Designing a small binder for a DegV domain protein

A phenylalanine sits on one of the target's helices, beside a tryptophan and among small alanines, offering a broad, water-avoiding ring for a partner to cover. The target is a DegV domain-containing protein from Bacillota, and our binder is a miniprotein of 73 residues. Every structure and binding outcome here is a computational estimate, and none has been measured.

The target sequence: MDTLADLRDGGMGIDALRGWALDHRLTLHHWFFSTDLTFYVKGGRISKAAGWFGTALKICPLLNMDDTGHLRPRFKIRGKGKVTREIVSKMEKHAEGGLDYSGKCYICHSACYEDARRVADLVEEKFKKLYGKPEIYNIGTTIGAHTGPGTVAMFFFGDKREE

The starting binder: DMERFLRNFEKAYKRALKLVEGAEDPKSEEVKRKIMAILRRYLPELFEDMSDEEAEEIYRRVNAFLRAYLASQ

The two are predicted to dock like this:
């Protein structure tokens, strides 16, 4: 979505822009972590009380976008430090060229700039050939209502997503 | 795997809650030991490589939450 705006501003026609988006939908990686279990509570997978219990345990779910466009929980990480290292490790694993990745990295957050900043700092440290610095955006209040507060998302281009 | 984790997570919560609800002294070392045993039994992957200091912090947070939740009922 964000990359589509950049390409459109470059004068690409609407048909070509749609074609590019379809060709690249599986190479744009979307990784998310949450600093609580709100995602599972909203999905009915656990009770609200159990969700609050999970906050006491410092559980940070790590999710990605599957090839059908749905968020899938992949890992359950305890602690913000560890989940920060894990989400950046997924960029290292999947980014085009690995640590030699020269594209852009986009980071969004919902009411947790400090957590997003920590991810950005680690990406800068590990990805020496990154195009510029990771760009940090706040997820708007409308979108934030769907993701919940305490969510950090990271976007980069890499290998073709297969699930 | 995730379904099993979430089921075990709910069980750990319910067992720890019941333990604290029935305790004469919810802050006792016996309750602490039992809470940590429940967490390690049901959620072992979350407590790998846990230091004594980390375990103490987790216990304090869990016990405080459970006591506050029971007081709100």
């Amino acid at each position: 979505m964000d990359t589509l705006a950049d390409l459109r501003d470059g004068g690409m026609g609407i048909d070509a822009l749609r074609g590019w988006a379809l060709d690249h939908r599986l190479t744009l990686h979307h990784w998310f972590f949450s600093t609580d279990l709100t995602f599972y509570v909203k999905g009915g997978r656990i009770s609200k009380a159990a969700g609050w219990f999970g906050t006491a345990l410092k559980i940070c779910p790590l999710l990605n976008m599957d090839d059908t466009g749905h968020l899938r929980p992949r890992f359950k990480i305890r602690g913000k430090g560890k989940v920060t290292r894990e989400i950046v490790s997924k960029m290292e694993k999947h980014a085009e060229g690995g640590l030699d990745y020269s594209g852009k990295c986009y980071i969004c957050h919902s009411a947790c700039y400090e957590d997003a900043r920590r991810v950005a700092d680690l990406v800068e440290e590990k990805f020496k050939k990154l195009y510029g610095k990771p760009e940090i955006y706040n997820i708007g209040t409308t979108i934030g209502a769907h993701t919940g507060p305490g969510t950090v998302a990271m976007f980069f281009f890499g290998d073709k997503r297969e699930e | 795997d995730m379904e099993r984790f979430l089921r075990n997570f709910e069980k750990a919560y319910k067992r720890a809650l019941k333990l604290v609800e029935g305790a004469e002294d919810p802050k006792s070392e016996e309750v602490k030991r039992k809470i940590m045993a429940i967490l390690r039994r049901y959620l072992p992957e979350l407590f790998e490589d846990m230091s004594d200091e980390e375990a103490e912090e987790i216990y304090r947070r869990v016990n405080a939450f459970l006591r506050a939740y029971l007081a709100s009922q």

That ring is the target's Phe53. The binder approaches it with Phe9 and Tyr13 from its first helix, Leu39 from its second, and Val62 and Phe65 from its third. Around this greasy patch lie the target's positive Arg45, Lys58, Lys76 and Arg78. Each round makes substitutions in the current lead, the best binder so far.

We begin with aspartate 1 to alanine, glutamate 10 to threonine and leucine 39 to phenylalanine. Relative to the current lead, this variant is predicted to bind worse. No reliable bound structure emerges, so we can only infer why. Threonine may be too short to replace Glu10's hydrogen bond to the target's Ser47, or the new ring may crowd the target's Phe53.

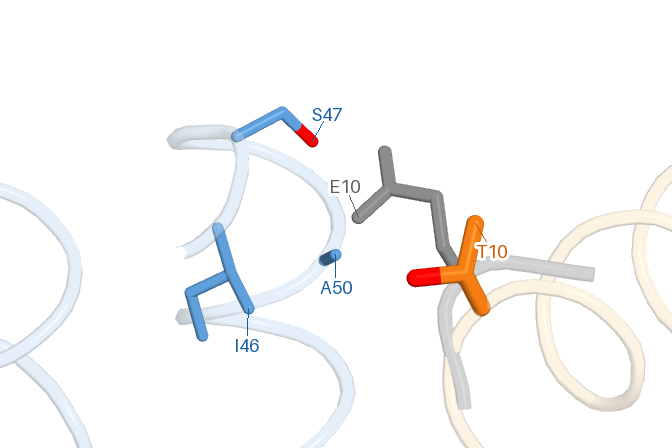
Glutamate 10 to threonine near Ile46, Ser47 and Ala50, with the old side chain gray, the new one orange and target residues blue. Each close-up shows one of several predicted models, with close polar atoms joined by dashes; the text counts only contacts that most of the models share.

Next come phenylalanine 5 to leucine, leucine 6 to phenylalanine and phenylalanine 47 to isoleucine. With these in place, predicted binding falls, and the docking is uncertain. Phe5 lay against the target's Lys76, and Leu6 against its Tyr40, Arg45 and Ile46. Swapping their shapes may spoil both fits, though the loop substitution could also contribute.

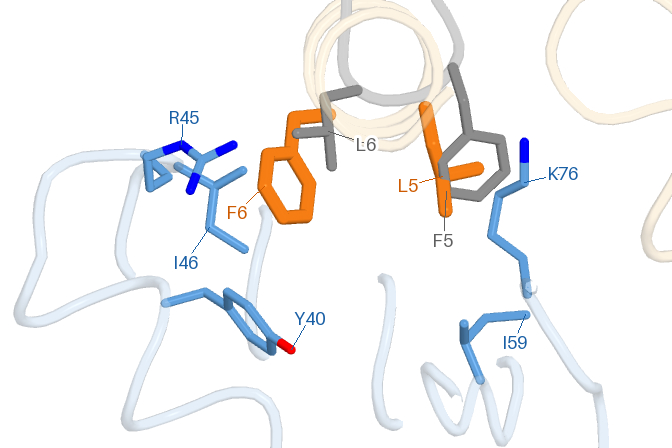
Leucine 6 to phenylalanine and phenylalanine 5 to leucine, with the target's Tyr40, Arg45, Ile46, Ile59 and Lys76.

Now tyrosine 13 to methionine, alone: predicted to be a neutral change. The flexible methionine covers the same target residues as the ring did, Ala49, Ala50 and Phe53, which suggests that nonpolar reach matters more here than aromaticity. The lead stays as it is.

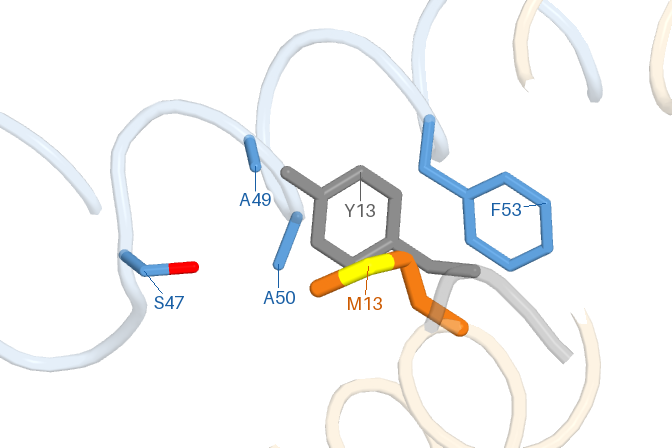
Tyrosine 13 to methionine beside the target's Ala49, Ala50 and Phe53.

Per the model, glutamate 3 to glutamine, arginine 61 to lysine and tyrosine 69 to histidine together probably leave recognition intact. The binder gives up its salt bridge to the target's Arg45, its hydrogen bond to the backbone of Ala56 and most of its contact with Ala49 through position 69. Gains elsewhere, including a salt bridge from its Glu45 to the target's Lys76, may compensate. We keep the existing lead.

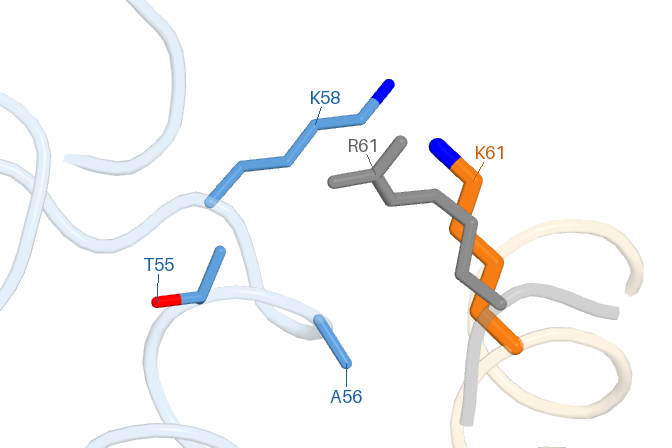
Arginine 61 to lysine near the target's Thr55, Ala56 and Lys58.

For glutamate 3 to glutamine, tyrosine 13 to valine and phenylalanine 65 to aspartate, the model expects binding to fall. It cannot place this binder with confidence. Phe65 covered the target's Trp52 and Phe53, where a charged aspartate would be costly to bury, and valine may fall short of the surface Tyr13 reached.

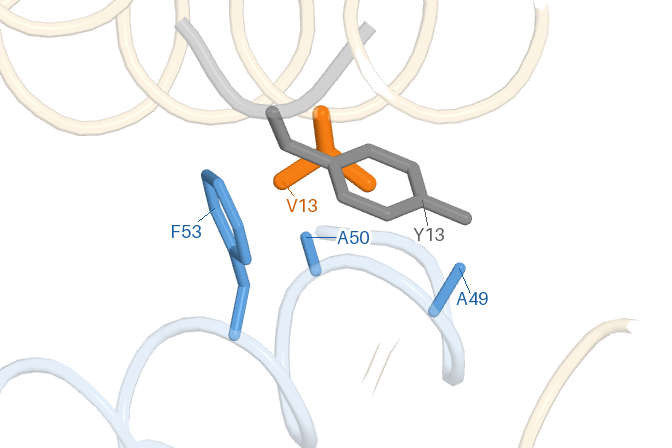
Tyrosine 13 to valine facing the target's Ala49, Ala50 and Phe53.

Relative to the current lead, a variant with phenylalanine 5 to tryptophan is predicted to bind far better. The larger ring keeps the target's Lys76 and also reaches Ile59, plausibly burying more nonpolar surface. Nearby contacts shift too, with the binder's Met2 meeting Lys76 and its Ala16 meeting Phe53. This becomes the lead.

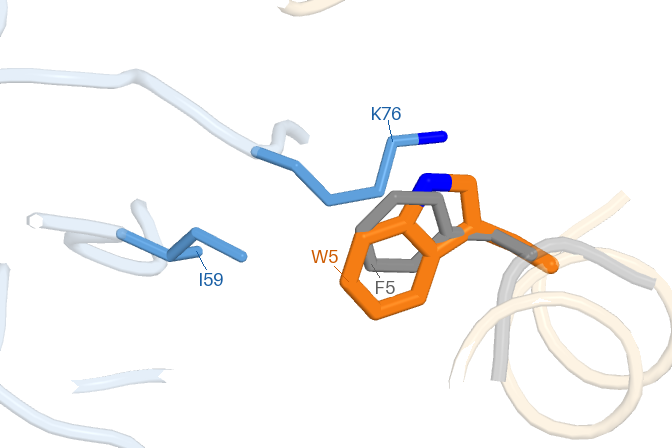
Phenylalanine 5 to tryptophan beside the target's Ile59 and Lys76.

With glutamate 3 to methionine, tyrosine 13 to phenylalanine and leucine 39 to lysine in place, predicted binding falls sharply. No dependable complex is found. Lysine would bring a charge to where leucine touched the target's Phe53 and Leu57, making it a natural suspect, but the salt bridge to Arg45 and the tyrosine hydroxyl are also removed.

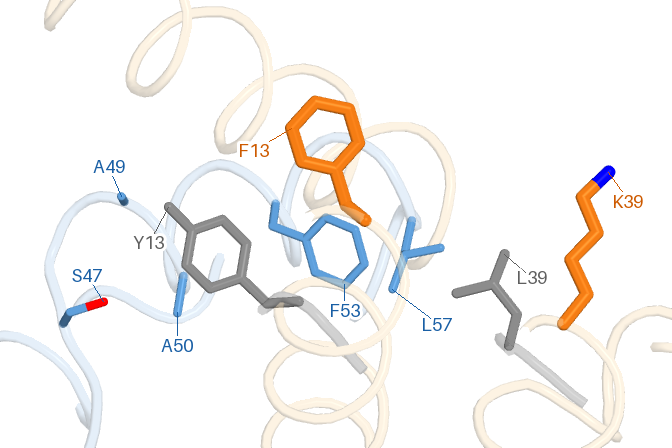
Tyrosine 13 to phenylalanine and leucine 39 to lysine, overlaid on the earlier design's pose, near the target's Ala49, Ala50, Phe53 and Leu57.

Then leucine 6 to threonine, phenylalanine 9 to methionine and leucine 43 to tryptophan: predicted to be a much worse binder. Its position on the target is unresolved. Threonine offers less nonpolar surface to the target's Tyr40, methionine replaces a ring nestled among Leu37, Phe53 and Ile59, and tryptophan adds bulk near Leu57. We cannot separate these effects.

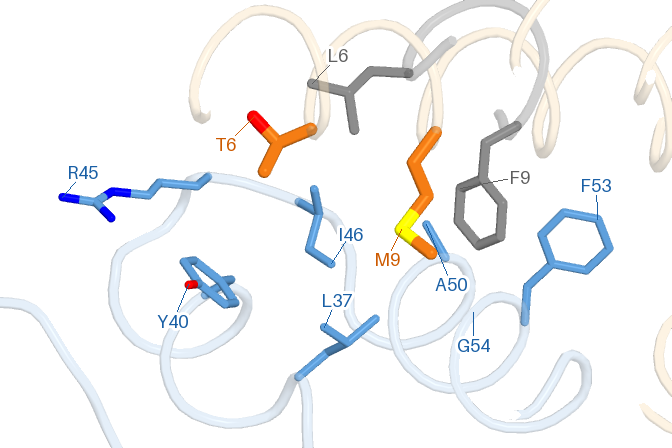
Phenylalanine 9 to methionine and leucine 6 to threonine, with the target's Leu37, Tyr40, Arg45, Ile46 and Phe53.

Per the model, tryptophan 5 to phenylalanine, phenylalanine 9 to leucine and tyrosine 13 to methionine probably enhance recognition. The restored Phe5 now reaches the target's Ile59 as well as Lys76, and Met13 keeps the tyrosine's partners. Leu9 touches less than the ring did, just Phe53 and Gly54, yet the binder's Leu6 regains Ile46 and its Glu10 bonds to the backbone of Ser47. Perhaps less bulk lets the helix settle more closely. All three substitutions carry forward.

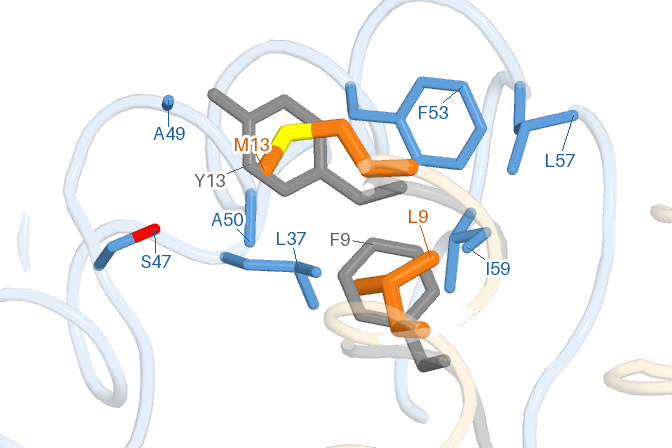
Phenylalanine 9 to leucine and tyrosine 13 to methionine, with the target's Leu37, Ala49, Ala50, Phe53 and Ile59.

For leucine 9 to glutamine, alanine 12 to methionine and arginine 61 to valine, the model expects binding to drop steeply. It offers no trustworthy arrangement. Glutamine would put a polar amide against the target's Phe53, methionine might crowd that same ring, and valine cannot make arginine's hydrogen bonds to the backbone of Thr55 and Ala56.

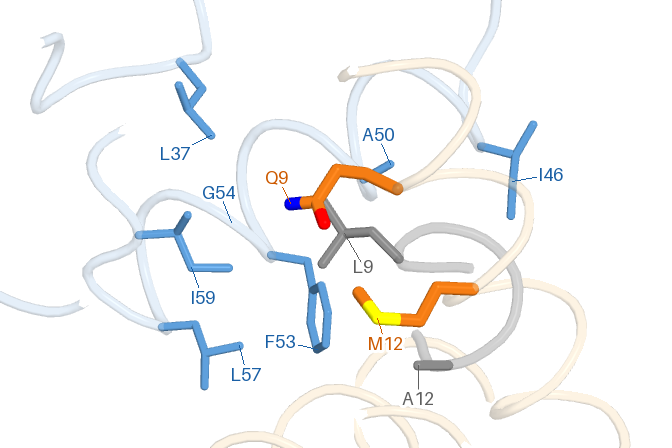
Leucine 9 to glutamine and alanine 12 to methionine around the target's Ala50, Phe53 and Gly54.

Relative to the current lead, a variant with methionine 2 to phenylalanine, glutamate 54 to aspartate and isoleucine 58 to leucine is expected to bind worse. Phe2 trades the target's Lys76 for Pro61, and the shorter aspartate loses the salt bridge to Arg78. Leu58 keeps its partners, but the binder's Leu39 comes away from Phe53 and Leu57.

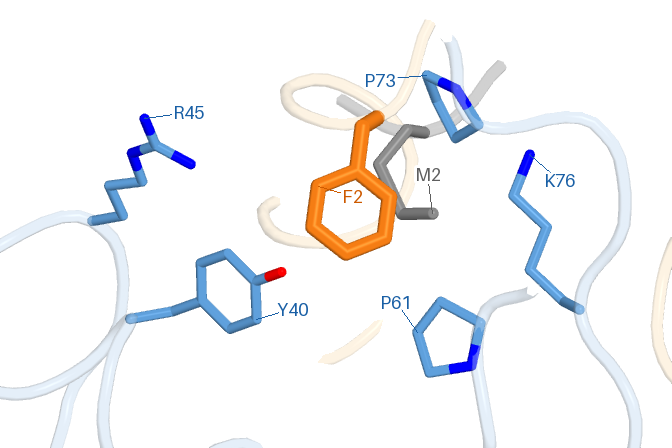
Methionine 2 to phenylalanine among the target's Tyr40, Pro61, Pro73 and Lys76.

With methionine 2 to phenylalanine, methionine 13 to tyrosine and isoleucine 58 to leucine in place, predicted binding falls. The substituted positions keep their target partners, yet the binder's Leu6 loses Tyr40 and its Leu39 again loses Phe53 and Leu57. The two substitutions shared with the previous round may disturb neighboring packing, though neither is tested alone.

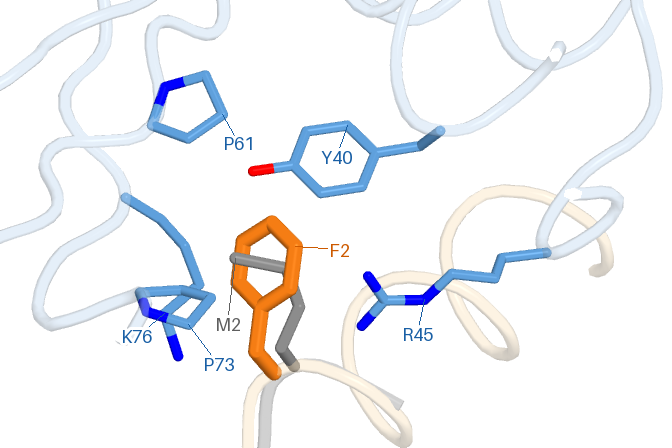
Methionine 2 to phenylalanine, with the target's Tyr40, Arg45, Pro61, Pro73 and Lys76.

Take phenylalanine 5 to methionine, glutamate 45 to glutamine and arginine 61 to leucine: predicted to be a far weaker binder. Met5 no longer reaches the target's Ile59, Leu61 forfeits the backbone hydrogen bonds and only grazes Ala56, and the salt bridge to Arg78 disappears. Gln45 gains a hydrogen bond to the backbone of the target's Lys76, apparently too little to compensate.

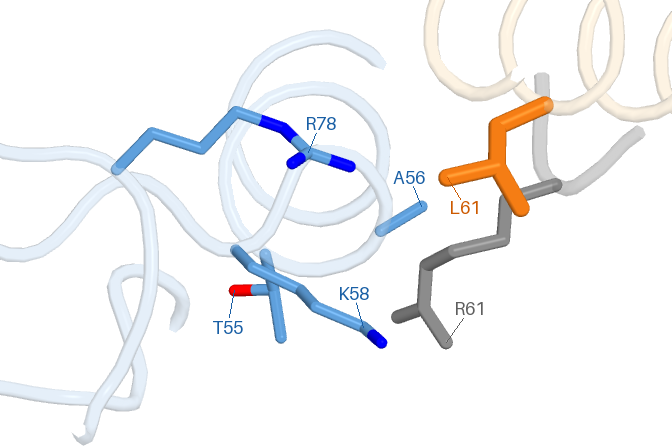
Arginine 61 to leucine near the target's Thr55, Ala56, Lys58 and Arg78.

Per the model, leucine 9 to methionine, leucine 46 to asparagine and glutamate 54 to aspartate probably impair recognition severely. No convincing bound structure results. Asparagine makes a polar position of one that rested on the target's Ile59, aspartate may again fall short of Arg78, and methionine may fit poorly beside Phe53.

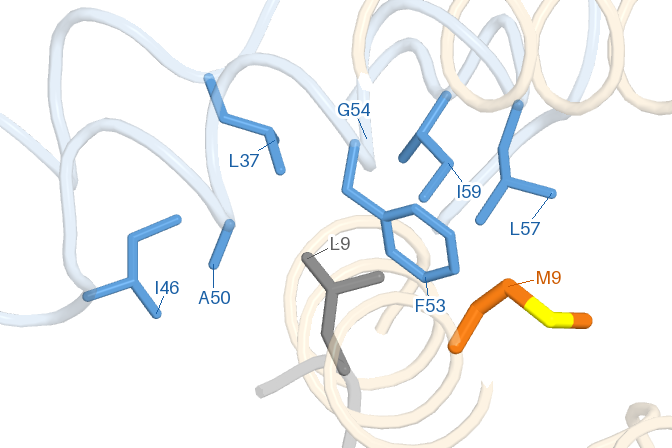
Leucine 9 to methionine, overlaid on the earlier design's pose, near the target's Leu37, Phe53, Gly54 and Ile59.

For arginine 61 to tryptophan, alone, the model expects binding to fall a long way. The bulky ring only brushes the target's Ala56 and loses the backbone hydrogen bonds. Farther off, the binder's Glu3 loses its salt bridge to Arg45. Removing a positive charge beside the target's Lys58 might have seemed helpful, but this edge appears to prefer a long, flexible, polar side chain.

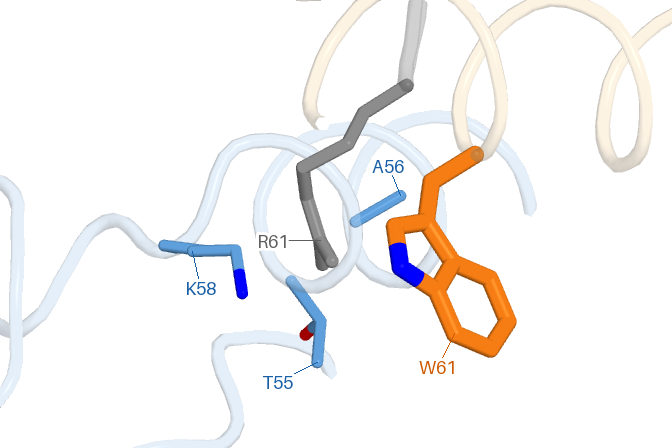
Arginine 61 to tryptophan beside the target's Thr55, Ala56 and Lys58.

Relative to the current lead, a variant with leucine 9 to valine, leucine 39 to isoleucine and arginine 61 to lysine is predicted to bind better. Val9 only skims the target, Ile39 keeps Leu57 but leaves Phe53, and Lys61 rests on Ala56 without arginine's hydrogen bonds. Meanwhile the binder's Glu10, Ala12 and Leu46 gain contact with Ala50, Phe53 and Ile77, respectively. A closer overall fit may explain the gain, which no single substitution can claim. All three are kept.

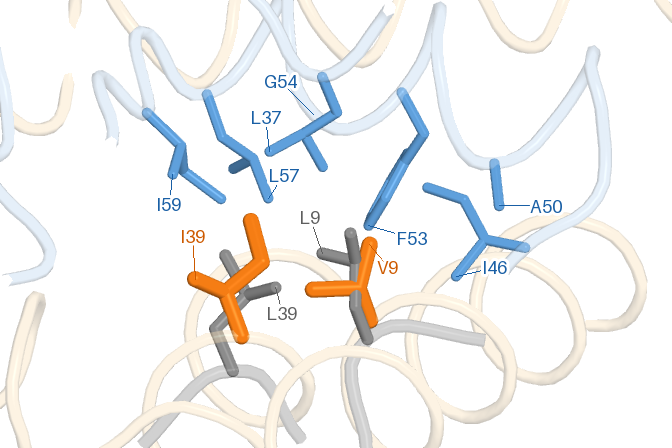
Leucine 9 to valine and leucine 39 to isoleucine, with the target's Leu37, Ala50, Phe53, Leu57 and Ile59.

This is the best design overall, predicted to bind far better than the start. The residues that set it apart from the starting binder are Val9, Met13, Ile39 and Lys61.

Its sequence: DMERFLRNVEKAMKRALKLVEGAEDPKSEEVKRKIMAIIRRYLPELFEDMSDEEAEEIYRKVNAFLRAYLASQ

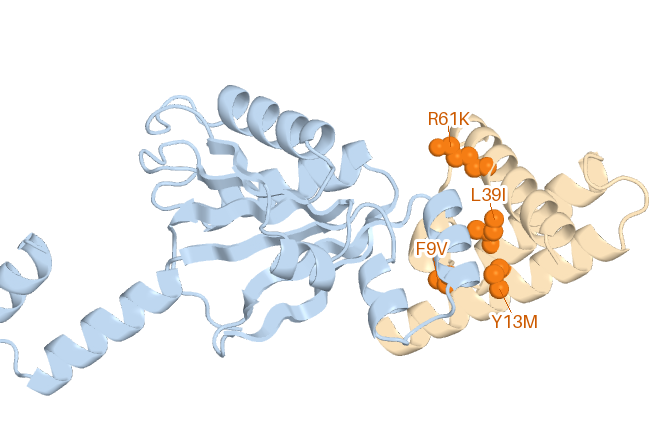
The whole final complex, with the target pale blue, the binder pale orange and the side chains that differ from the start as orange spheres.

So what does this target want? The predictions favor nonpolar cover over its Phe53 and Leu57, supplied by the binder's Ala12, Met13, Ile39, Val62, Phe65 and Leu66. They favor an aromatic ring at binder position 5 reaching the target's Ile59 and Lys76, with Met2 and Leu6 against Tyr40, and Leu46 against Ile59. At position 9 they lean toward a compact, branched side chain, leucine or valine, although that evidence comes from combined substitutions.

At the rim, the favored design pairs the binder's Glu3, Glu45, Glu54 and Glu57 with the target's Arg45, Lys76, Arg78 and Lys58, and its Glu10 hydrogen-bonds to Ser47. Position 61 suits lysine or arginine, despite the like charge nearby. The predictions argue against tryptophan there and, less directly, against leucine or valine, against shortening Glu54, and against placing polar or charged side chains on the greasy center.